The target is a YqcC-like domain-containing protein from Gammaproteobacteria.

Target sequence: MELSQCQARSAELLLEIEAEMRRIGLWAQEAPSAADLASPLPFCCDTLNFAQWLQFVFLPRMKILLEAGAALPSQCGLAPMAEESFRFVEINTVKISALLRQVDDTLTAGAENCSSH

Starting antibody Fv, numbered sequentially along each chain: VH: EVQLQESGPSLVKPSQTLSLTCSVTGDTINYNGWSWIRKFPGNKLEYMGYITQSGTAYYHPSLKSRISITRDTSKNQYYLQLNSVTTEDTATYYCASTSGSVWGAGTTVTVSS VL: DIVLTQSPATLSVTPGDSVSLSCRASQSVSKNLHWYQQKSHESPRLLIKYVSELASGIPSRFSGSGSGTDFTLSINSVETEDFGMYFCQQVGFGSDTFGGGTKLEIK

Backbone model:
């Protein structure tokens, strides 16, 4: 049941992340180009800002994995990336950063429990 | 209106620890990130590091062995400690929000015998 | 460390002139490049974030452009309050660096 608990918790957190991004104005109406989304670099750091990466790369990929019942990534590094990337965002990012930390923690805990058995 | 004010000694002897305080008014310290930056004689700026809203500190690699940035949420203050100073640490020290939108007035620290 | 090279070191202009200040990075910084102004006896002031986004309260005569390694700060019709130092900054988890600065002075 630990795997299904990790998947359920992750799904809840992804919904909260989308809701918070919409609430604080980080949810864009237009997608980046297909070329920008195809960046081979971590976080698409050469073509996307972090909010774009969350909305157009991370959340869609995670939703696909959850719907398929596929293995989730064991580490994402979302919390440190959020804290660095939101330095110049003029709105309050306390809640979105905390949600991203909870995703990191959930994925790490799920991988350890599932892998150790 | 958010305001930042640096305080601490203006003169420190070589090999001692430089300790500075930044007092924050108009914002709650754990709702934002806060940085220390210094300006050397000759107008060169150096980013020293910052503390995040969650309390994690990040330091410039050149200072990592001797710098500490901490905070006290009950006093709404954050701090710089720089160990083992030399005359090359003589600078004007600024506290600032990590967004760069708010800066203190700066405090000049001279390291001299 | 990422080195930011600003040029020219000094730019002498008459009020009303339009100017461009250069910042070149030793490696790509994507769009994580910011610009500050510092006048004599004042603290730095954020002008532009993420290459081209004006910070709050900054006049529209300031603009920024560039990507990757080559960045430009432009000032249309310099005003007397614009004279001072200009610095670019790249960010990196505390490994941030500033350029050496460009002094904009009256001539």
């Amino acid at each position: 049941m630990e795997l299904s608990q990790c998947q359920a918790r992750s799904a809840e957190l992804l919904l909260e992340i989308e809701a918070e991004m919409r609430r604080i104005g980080l949810w864009a109406q237009e997608a980046p180009s297909a070329a920008d989304l195809a960046s081979p670099l971590p976080f698409c750091c050469d073509t996307l800002n972090f909010a774009q990466w969350l909305q157009f790369v991370f959340l869609p990929r995670m939703k696909i994995l959850l719907e398929a019942g596929a293995a989730l990534p064991s580490q994402c590094g979302l919390a440190p990336m959020a804290e660095e990337s939101f330095r110049f965002v003029e709105i309050n990012t306390v809640k979105i950063s905390a949600l991203l930390r909870q995703v990191d923690d959930t994925l790490t805990a799920g991988a350890e429990n599932c892998s150790s058995h | 209106e958010v305001q930042l004010q640096e305080s601490g000694p203006s003169l420190v002897k070589p090999s001692q620890t430089l300790s500075l305080t930044c007092s924050v008014t108009g914002d709650t310290i754990n709702y934002n990130g806060w940085s220390w930056i210094r300006k050397f004689p000759g107008n060169k700026l150096e980013y020293m590091g910052y503390i995040t809203q969650s309390g994690t500190a990040y330091y410039h690699p050149s200072l990592k062995s001797r710098i500490s940035i901490t905070r006290d949420t009950s006093k709404n203050q954050y701090y710089l400690q720089l160990n083992s100073v030399t005359t090359e640490d003589t600078a004007t020290y600024y506290c600032a929000s990590t967004s760069g939108s708010v800066w203190g007035a700066g405090t000049t620290v001279t390291v001299s015998s | 460390d990422i080195v930011l090279t600003q040029s020219p070191a000094t730019l002498s202009v008459t009020p009303g002139d339009s100017v461009s200040l250069s910042c070149r990075a030793s490696q790509s910084v994507s769009k994580n490049l910011h610009w500050y102004q510092q006048k004599s006896h004042e603290s730095p002031r954020l002008l532009i974030k993420y290459v081209s986004e004006l910070a709050s309260g900054i006049p529209s005569r300031f603009s920024g452009s560039g990507s990757g390694t080559d960045f430009t700060l432009s000032i249309n019709s310099v005003e007397t309050e614009d004279f001072g130092m200009y610095f670019c900054q790249q960010v990196g988890f505390g490994s941030d660096t500033f350029g050496g600065g460009t002094k904009l002075e009256i001539k």

All structures and outcomes here are computed predictions, not measurements from an assay.

VH T98, in CDR-H3, rests against target R87. Does VH T98V make the binder bind the target better?

Prediction: No, binding stays about the same, and the starting sequence remains the working design. Valine has threonine's branched shape and still rests against R87, so the hydroxyl seems to add little in this setting.

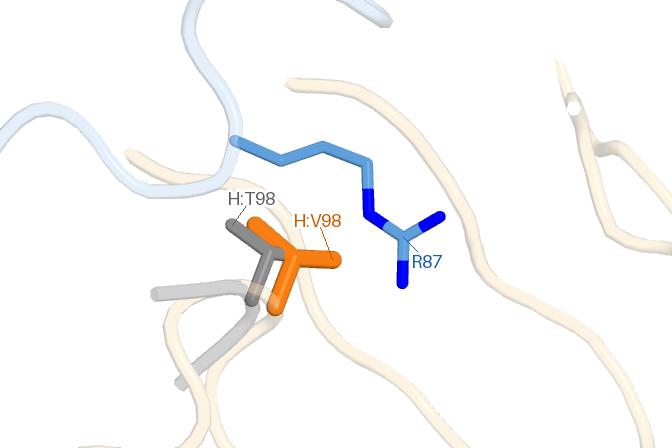
VH T98V beside target R87, with the old side chain gray, the new one orange and the target's residues blue. Throughout, dashed lines are the polar contacts of just the one model drawn; a bond that most other predictions lack is treated as absent in the text.

VH T52, in CDR-H2, lies against target E83. Would the binder bind better or worse after VH T52S?

Prediction: Neither, it should be similar, so threonine stays. Serine keeps the contact and hydrogen-bonds to E83, as does VH Y58. A hydroxyl suits a carboxylate, but these new bonds bring no clear gain.

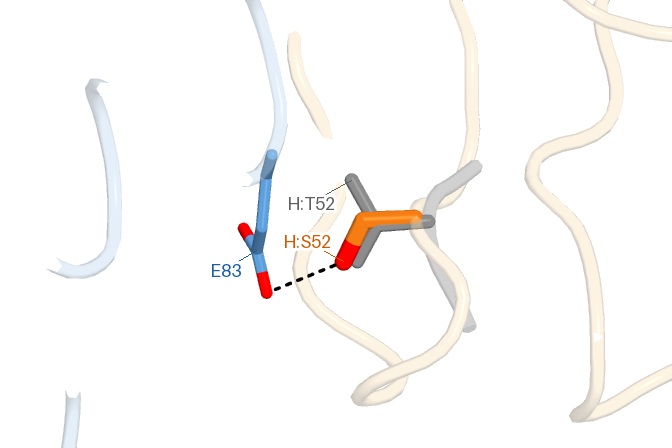
VH T52S beside target E83.

VL F93, in CDR-L3, covers target P80, M81 and E84, and its backbone hydrogen-bonds to E84. Would the VL F93L variant be preferred over the working design for engaging the target?

Prediction: No, the working design binds better. Leucine holds on to E84 but misses P80 and M81. VH Y58 gains a hydrogen bond to target E83, while polar links to target S97, R101 and E90 disappear. Leucine probably cannot cover the nonpolar patch as a broad ring does.

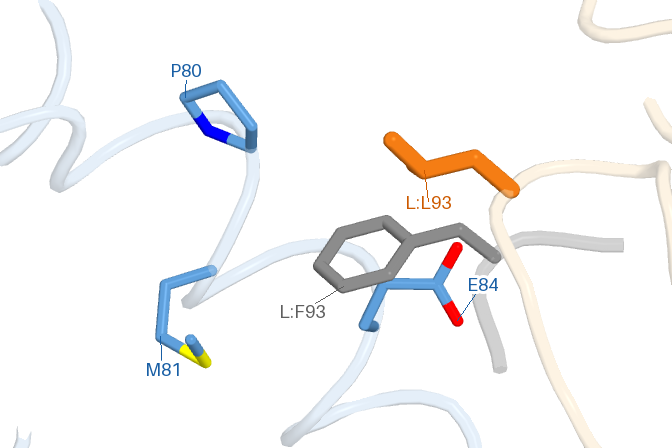
VL F93L with target P80, M81 and E84.

Does VL F93N, replacing the same ring over target P80, M81 and E84, improve binding?

Prediction: No, binding is far worse. The variant has no reliably modelled position on the target. A short polar amide is probably a poor partner for proline and methionine.

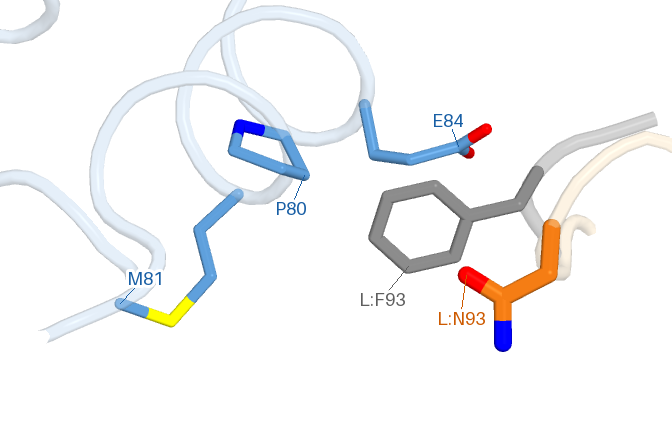
VL F93N with target P80, M81 and E84.

VH Y50, in CDR-H2, hydrogen-bonds to target E84 and leans on target R87. Would binding be better or worse after VH Y50T?

Prediction: Much worse, and the tyrosine stays. The complex is too uncertain to read contacts from. Threonine has a hydroxyl too, but it likely lacks the reach to deliver it to E84, and it offers no flat face to the arginine.

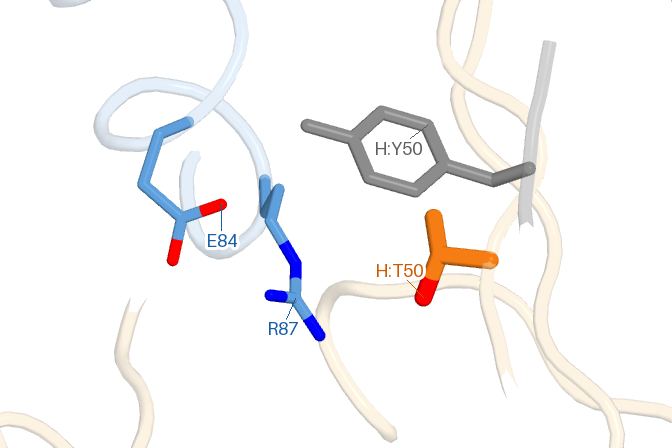
VH Y50T with target E84 and R87.

In CDR-L3, the backbone of VL G92 hydrogen-bonds to target E84, while VL G94 has no consistent contact with the target. Would the VL G92H/G94H variant be preferred over the working design?

Prediction: No, the working design binds better. The variant does not settle into a dependable binding arrangement. Two rings in place of glycines may crowd or reshape the loop, though this pair cannot show which edit is responsible.

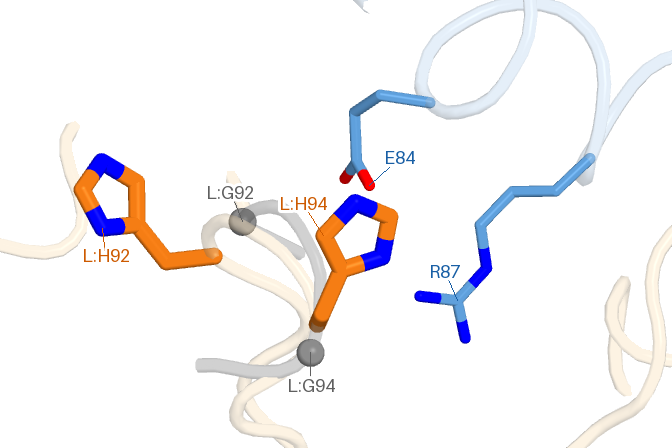
VL G92H/G94H with target E84 and R87.

Does VL F93M, which puts a flexible nonpolar chain where the ring meets target P80, M81 and E84, strengthen binding?

Prediction: No, it binds worse, and phenylalanine stays. Like leucine, methionine keeps the backbone bond and the contact with E84 but loses P80 and M81. Hydrophobicity alone seems insufficient, and the ring's shape probably matters.

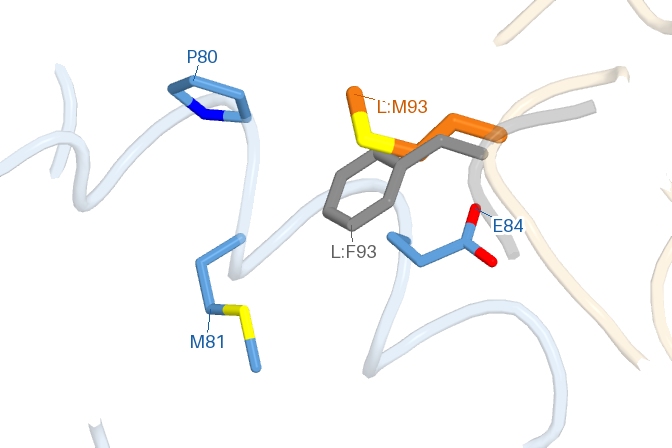
VL F93M with target P80, M81 and E84.

VL G94 makes no lasting contact with the target. Would the binder fare better or worse with VL G94S alone?

Prediction: Far worse, so glycine is retained. No trustworthy complex emerges, and lost contacts at this position cannot explain the result. Glycine may allow a backbone turn that presents VL G92 and F93 to the target, which would also fit the setback with the histidine pair.

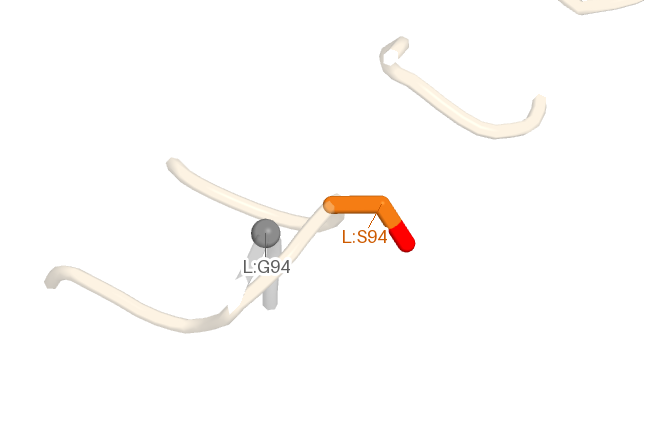
VL G94S, with no target residue close enough to be drawn.

VL V91, in CDR-L3, touches target R87 and F88, and VL F93 covers target P80, M81 and E84. Would VL V91I/F93T be favored over the working design?

Prediction: No, the working design binds far better. The variant's placement on the target is uncertain. Losing the ring could be enough, since the other replacements of VL F93 also hurt, but the isoleucine's effect cannot be separated out.

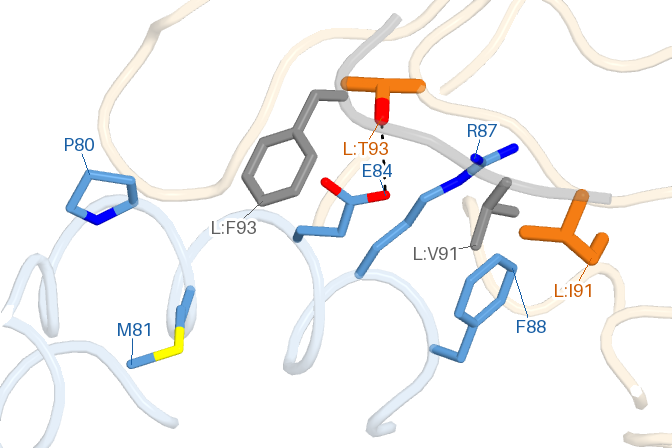
VL V91I/F93T with target P80, M81, E84, R87 and F88.

Does VL V91Q, exchanging the valine against target R87 and F88 for a longer, polar side chain, make the binder bind better?

Prediction: Yes, binding goes up, and VL V91Q joins the working design. Glutamine gives up R87 but stays against F88 and hydrogen-bonds to both the side chain and the backbone of target E84. VL L46, in the framework, also comes to touch F88. Glutamine likely suits this mixed site because its carbon stem can meet a ring while its amide reaches oxygens that valine cannot bond to.

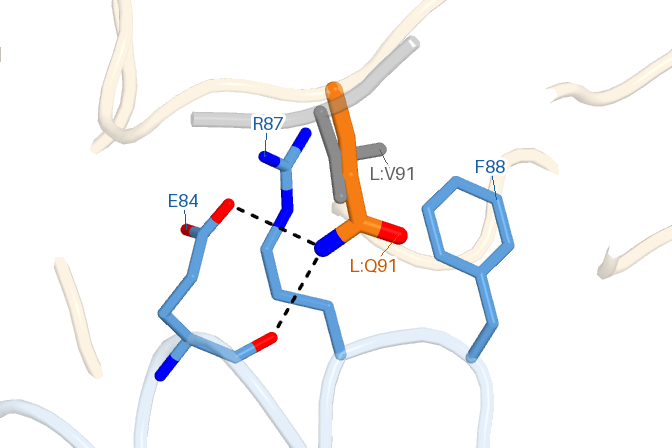
VL V91Q with target E84, R87 and F88.

VH S54, in CDR-H2, hydrogen-bonds to target E83 and R101, while VL S30, in CDR-L1, now only grazes target C45. Would binding be better or worse after VH S54L/VL S30H?

Prediction: Better, and both edits are carried forward. Leucine nestles against target E83, S97, A98 and R101, with a backbone hydrogen bond to R101. VH T56 now bonds to E83, and VH Q53 adds a bond to target T93 and contact with S97. The histidine just brushes target L41. Leucine covering alanine and the carbon stems of charged residues is a plausible source of the gain, but neither edit is tested alone.

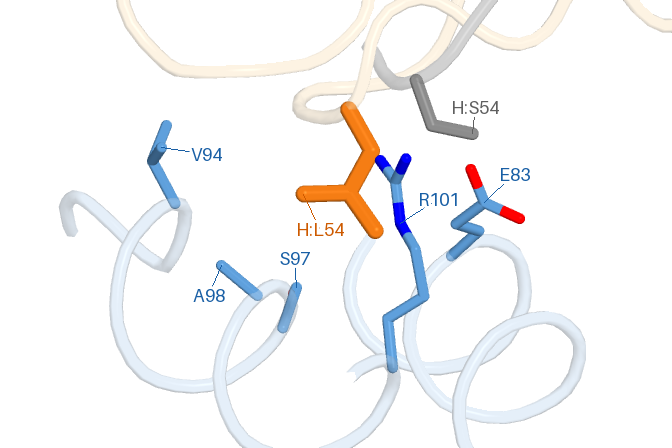
VH S54L with target E83, V94, S97, A98 and R101.

In the current working design, VH T98 both rests against target R87 and hydrogen-bonds to its backbone. Would the VH T98V variant be preferred in this setting?

Prediction: No, the working design binds better. Valine still touches R87 but cannot make the hydrogen bond, and VH Q53 loses its close fit against target S97. The same edit was neutral when threonine made no such bond, which suggests that the hydroxyl matters once it has a partner.

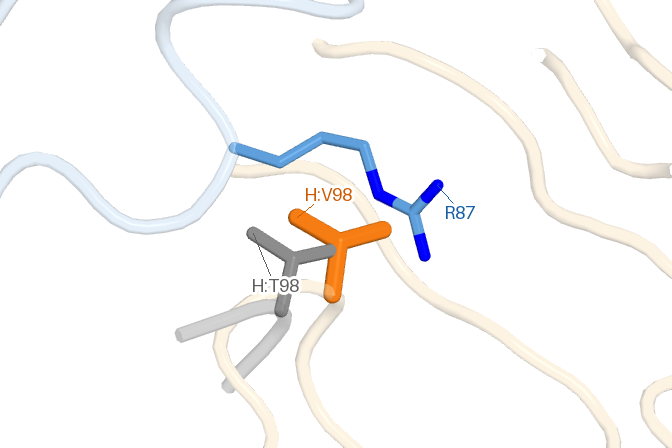
VH T98V beside target R87.

VL D96, in CDR-L3, forms a salt bridge with target R87 but also sits near the like charge of target E84. Does VL D96F improve binding?

Prediction: No, it binds far worse, so aspartate stays. The modelled complex becomes unreliable. Any relief from repulsion by E84 is probably outweighed by leaving R87 without its countercharge and pushing a bulky ring into a polar site.

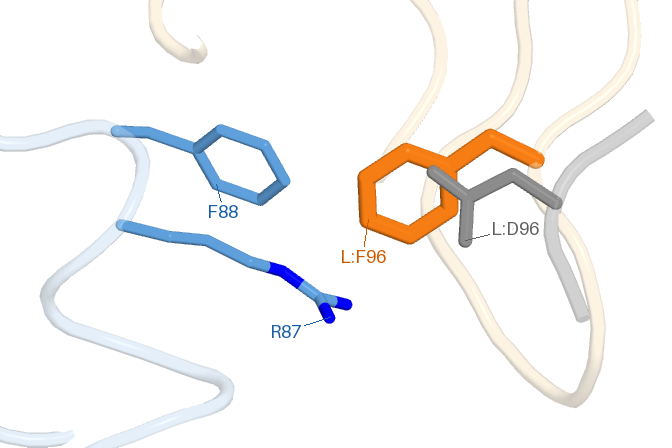
VL D96F with target R87 and F88.

VH Y31, in CDR-H1, now lies against target N92. Would the binder bind better or worse after VH Y31V?

Prediction: Neither, it should be similar, and the tyrosine is left in place. Valine hardly reaches N92, so the ring's contact with this target loop appears to contribute little.

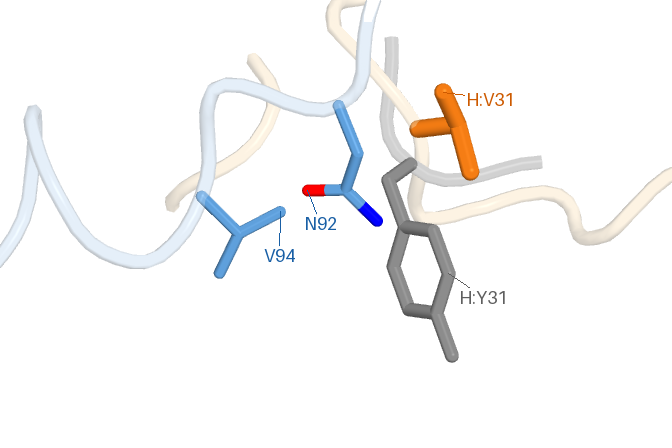
VH Y31V with target N92 and V94.

VH T52 now hydrogen-bonds to target E83 as well as lying against it. Would the VH T52S variant be preferred over the present working design?

Prediction: Yes, it binds better, and VH T52S is adopted. Serine keeps both interactions, and VH Y58 moves in against E83. Removing a methyl group may let the loop close more snugly around the glutamate. The edit was neutral in the starting design, so its benefit seems to depend on the intervening edits, perhaps the nearby VH L54.

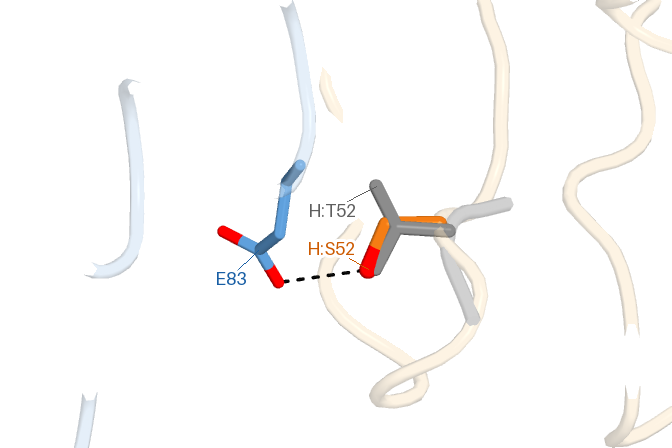
VH T52S beside target E83.

VL Y50, in CDR-L2, hydrogen-bonds to the backbone of target S85 and lies against target F88. Does VL Y50R make the binder bind better?

Prediction: No, binding stays about the same, and the working design keeps tyrosine. Arginine drops both interactions and only skims target N49, while VL Q91 loses some contact with target E84. The contacts do not explain why this costs so little, although other residues around F88 may suffice to hold it.

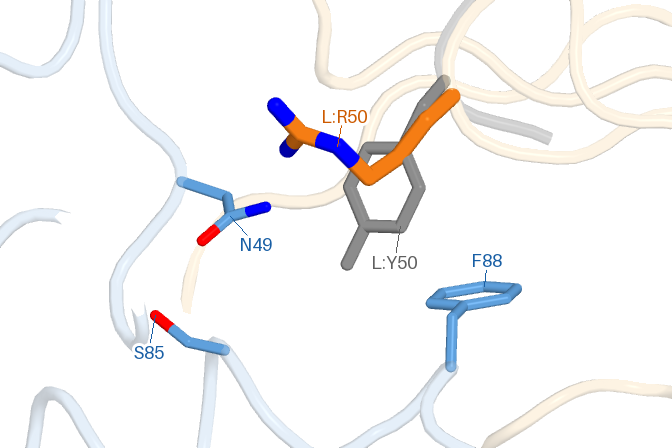
VL Y50R with target N49, S85 and F88.

VH S52 sits against target E83 and hydrogen-bonds to it. Would binding be better or worse after VH S52I?

Prediction: Much worse, so serine stays. Isoleucine touches E83 but cannot hydrogen-bond to it. VH Q53 loses its hold on target S97, and VH L54 loses target A98. New bonds from VH Y50 to target R87 and from VH Q53 to the backbone of target V94 do not compensate. Taken with serine and threonine, this suggests a tight site that needs a small hydroxyl-bearing residue.

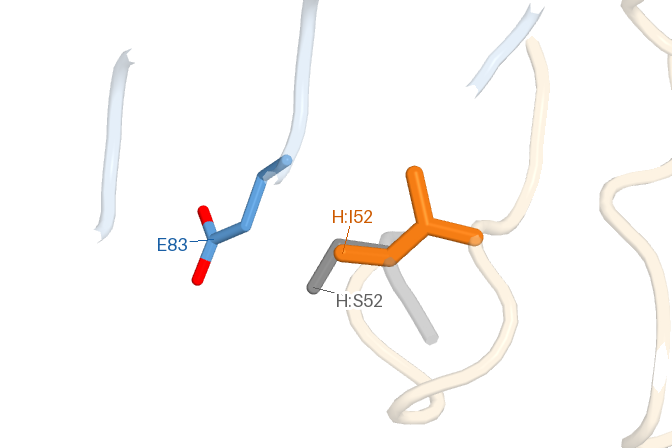
VH S52I beside target E83.

VL H34, in CDR-L1, presses against target F88. Would the VL H34A variant be preferred over the working design?

Prediction: No, the working design binds far better and is kept. The variant has no well-defined place on the target. Alanine probably leaves a gap where the histidine ring supports F88, and it may also loosen the surrounding binder loops.

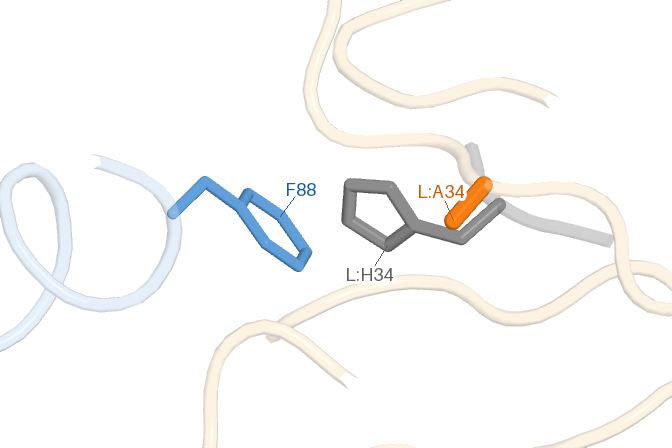
VL H34A beside target F88.

The best design overall carries VH T52S/S54L and VL S30H/V91Q, and it is predicted to bind far better than the starting design.

Final sequence: VH: EVQLQESGPSLVKPSQTLSLTCSVTGDTINYNGWSWIRKFPGNKLEYMGYISQLGTAYYHPSLKSRISITRDTSKNQYYLQLNSVTTEDTATYYCASTSGSVWGAGTTVTVSS VL: DIVLTQSPATLSVTPGDSVSLSCRASQSVHKNLHWYQQKSHESPRLLIKYVSELASGIPSRFSGSGSGTDFTLSINSVETEDFGMYFCQQQGFGSDTFGGGTKLEIK

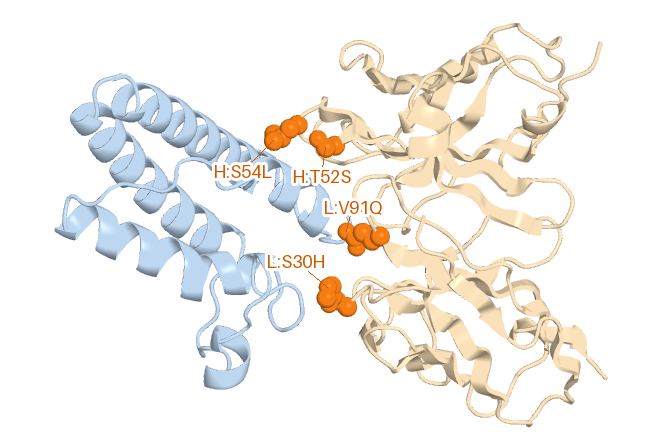
The whole final complex, with the target pale blue, the binder pale orange and the side chains that differ from the start shown as orange spheres.

The predictions favor a binder that grips target E83, E84, R87 and F88 together. Around E83 they favor hydroxyls: serine at VH 52, supported by VH T56 and Y58. E84 takes hydrogen bonds from VH Y50, a glutamine at VL 91 and the backbone of VL G92 and F93. R87 is best served by the negative charge of VL D96, the ring of VH Y50 and a threonine at VH 98 that can bond to its backbone. F88 sits among several side chains, of which VL H34 appears much harder to replace than VL Y50.

On the flanks, the predictions favor phenylalanine at VL 93 over target P80. They also favor leucine at VH 54, against target S97, A98 and R101, together with histidine at VL 30, which in the final model touches target C45 and D46. Those two edits are supported only as a pair. VH Y31 and VL Y50 each tolerate the one replacement tried, without gain.

The changes to avoid, by these predictions, are nonpolar bulk at VH 52, a side chain at VL 94, a ring in place of the charge at VL 96, and removal of the rings at VH 50, VL 34 or VL 93. Small edits at VH 52 and VH 98 are worth judging afresh as the design changes, because their predicted effects depend on the rest of the interface.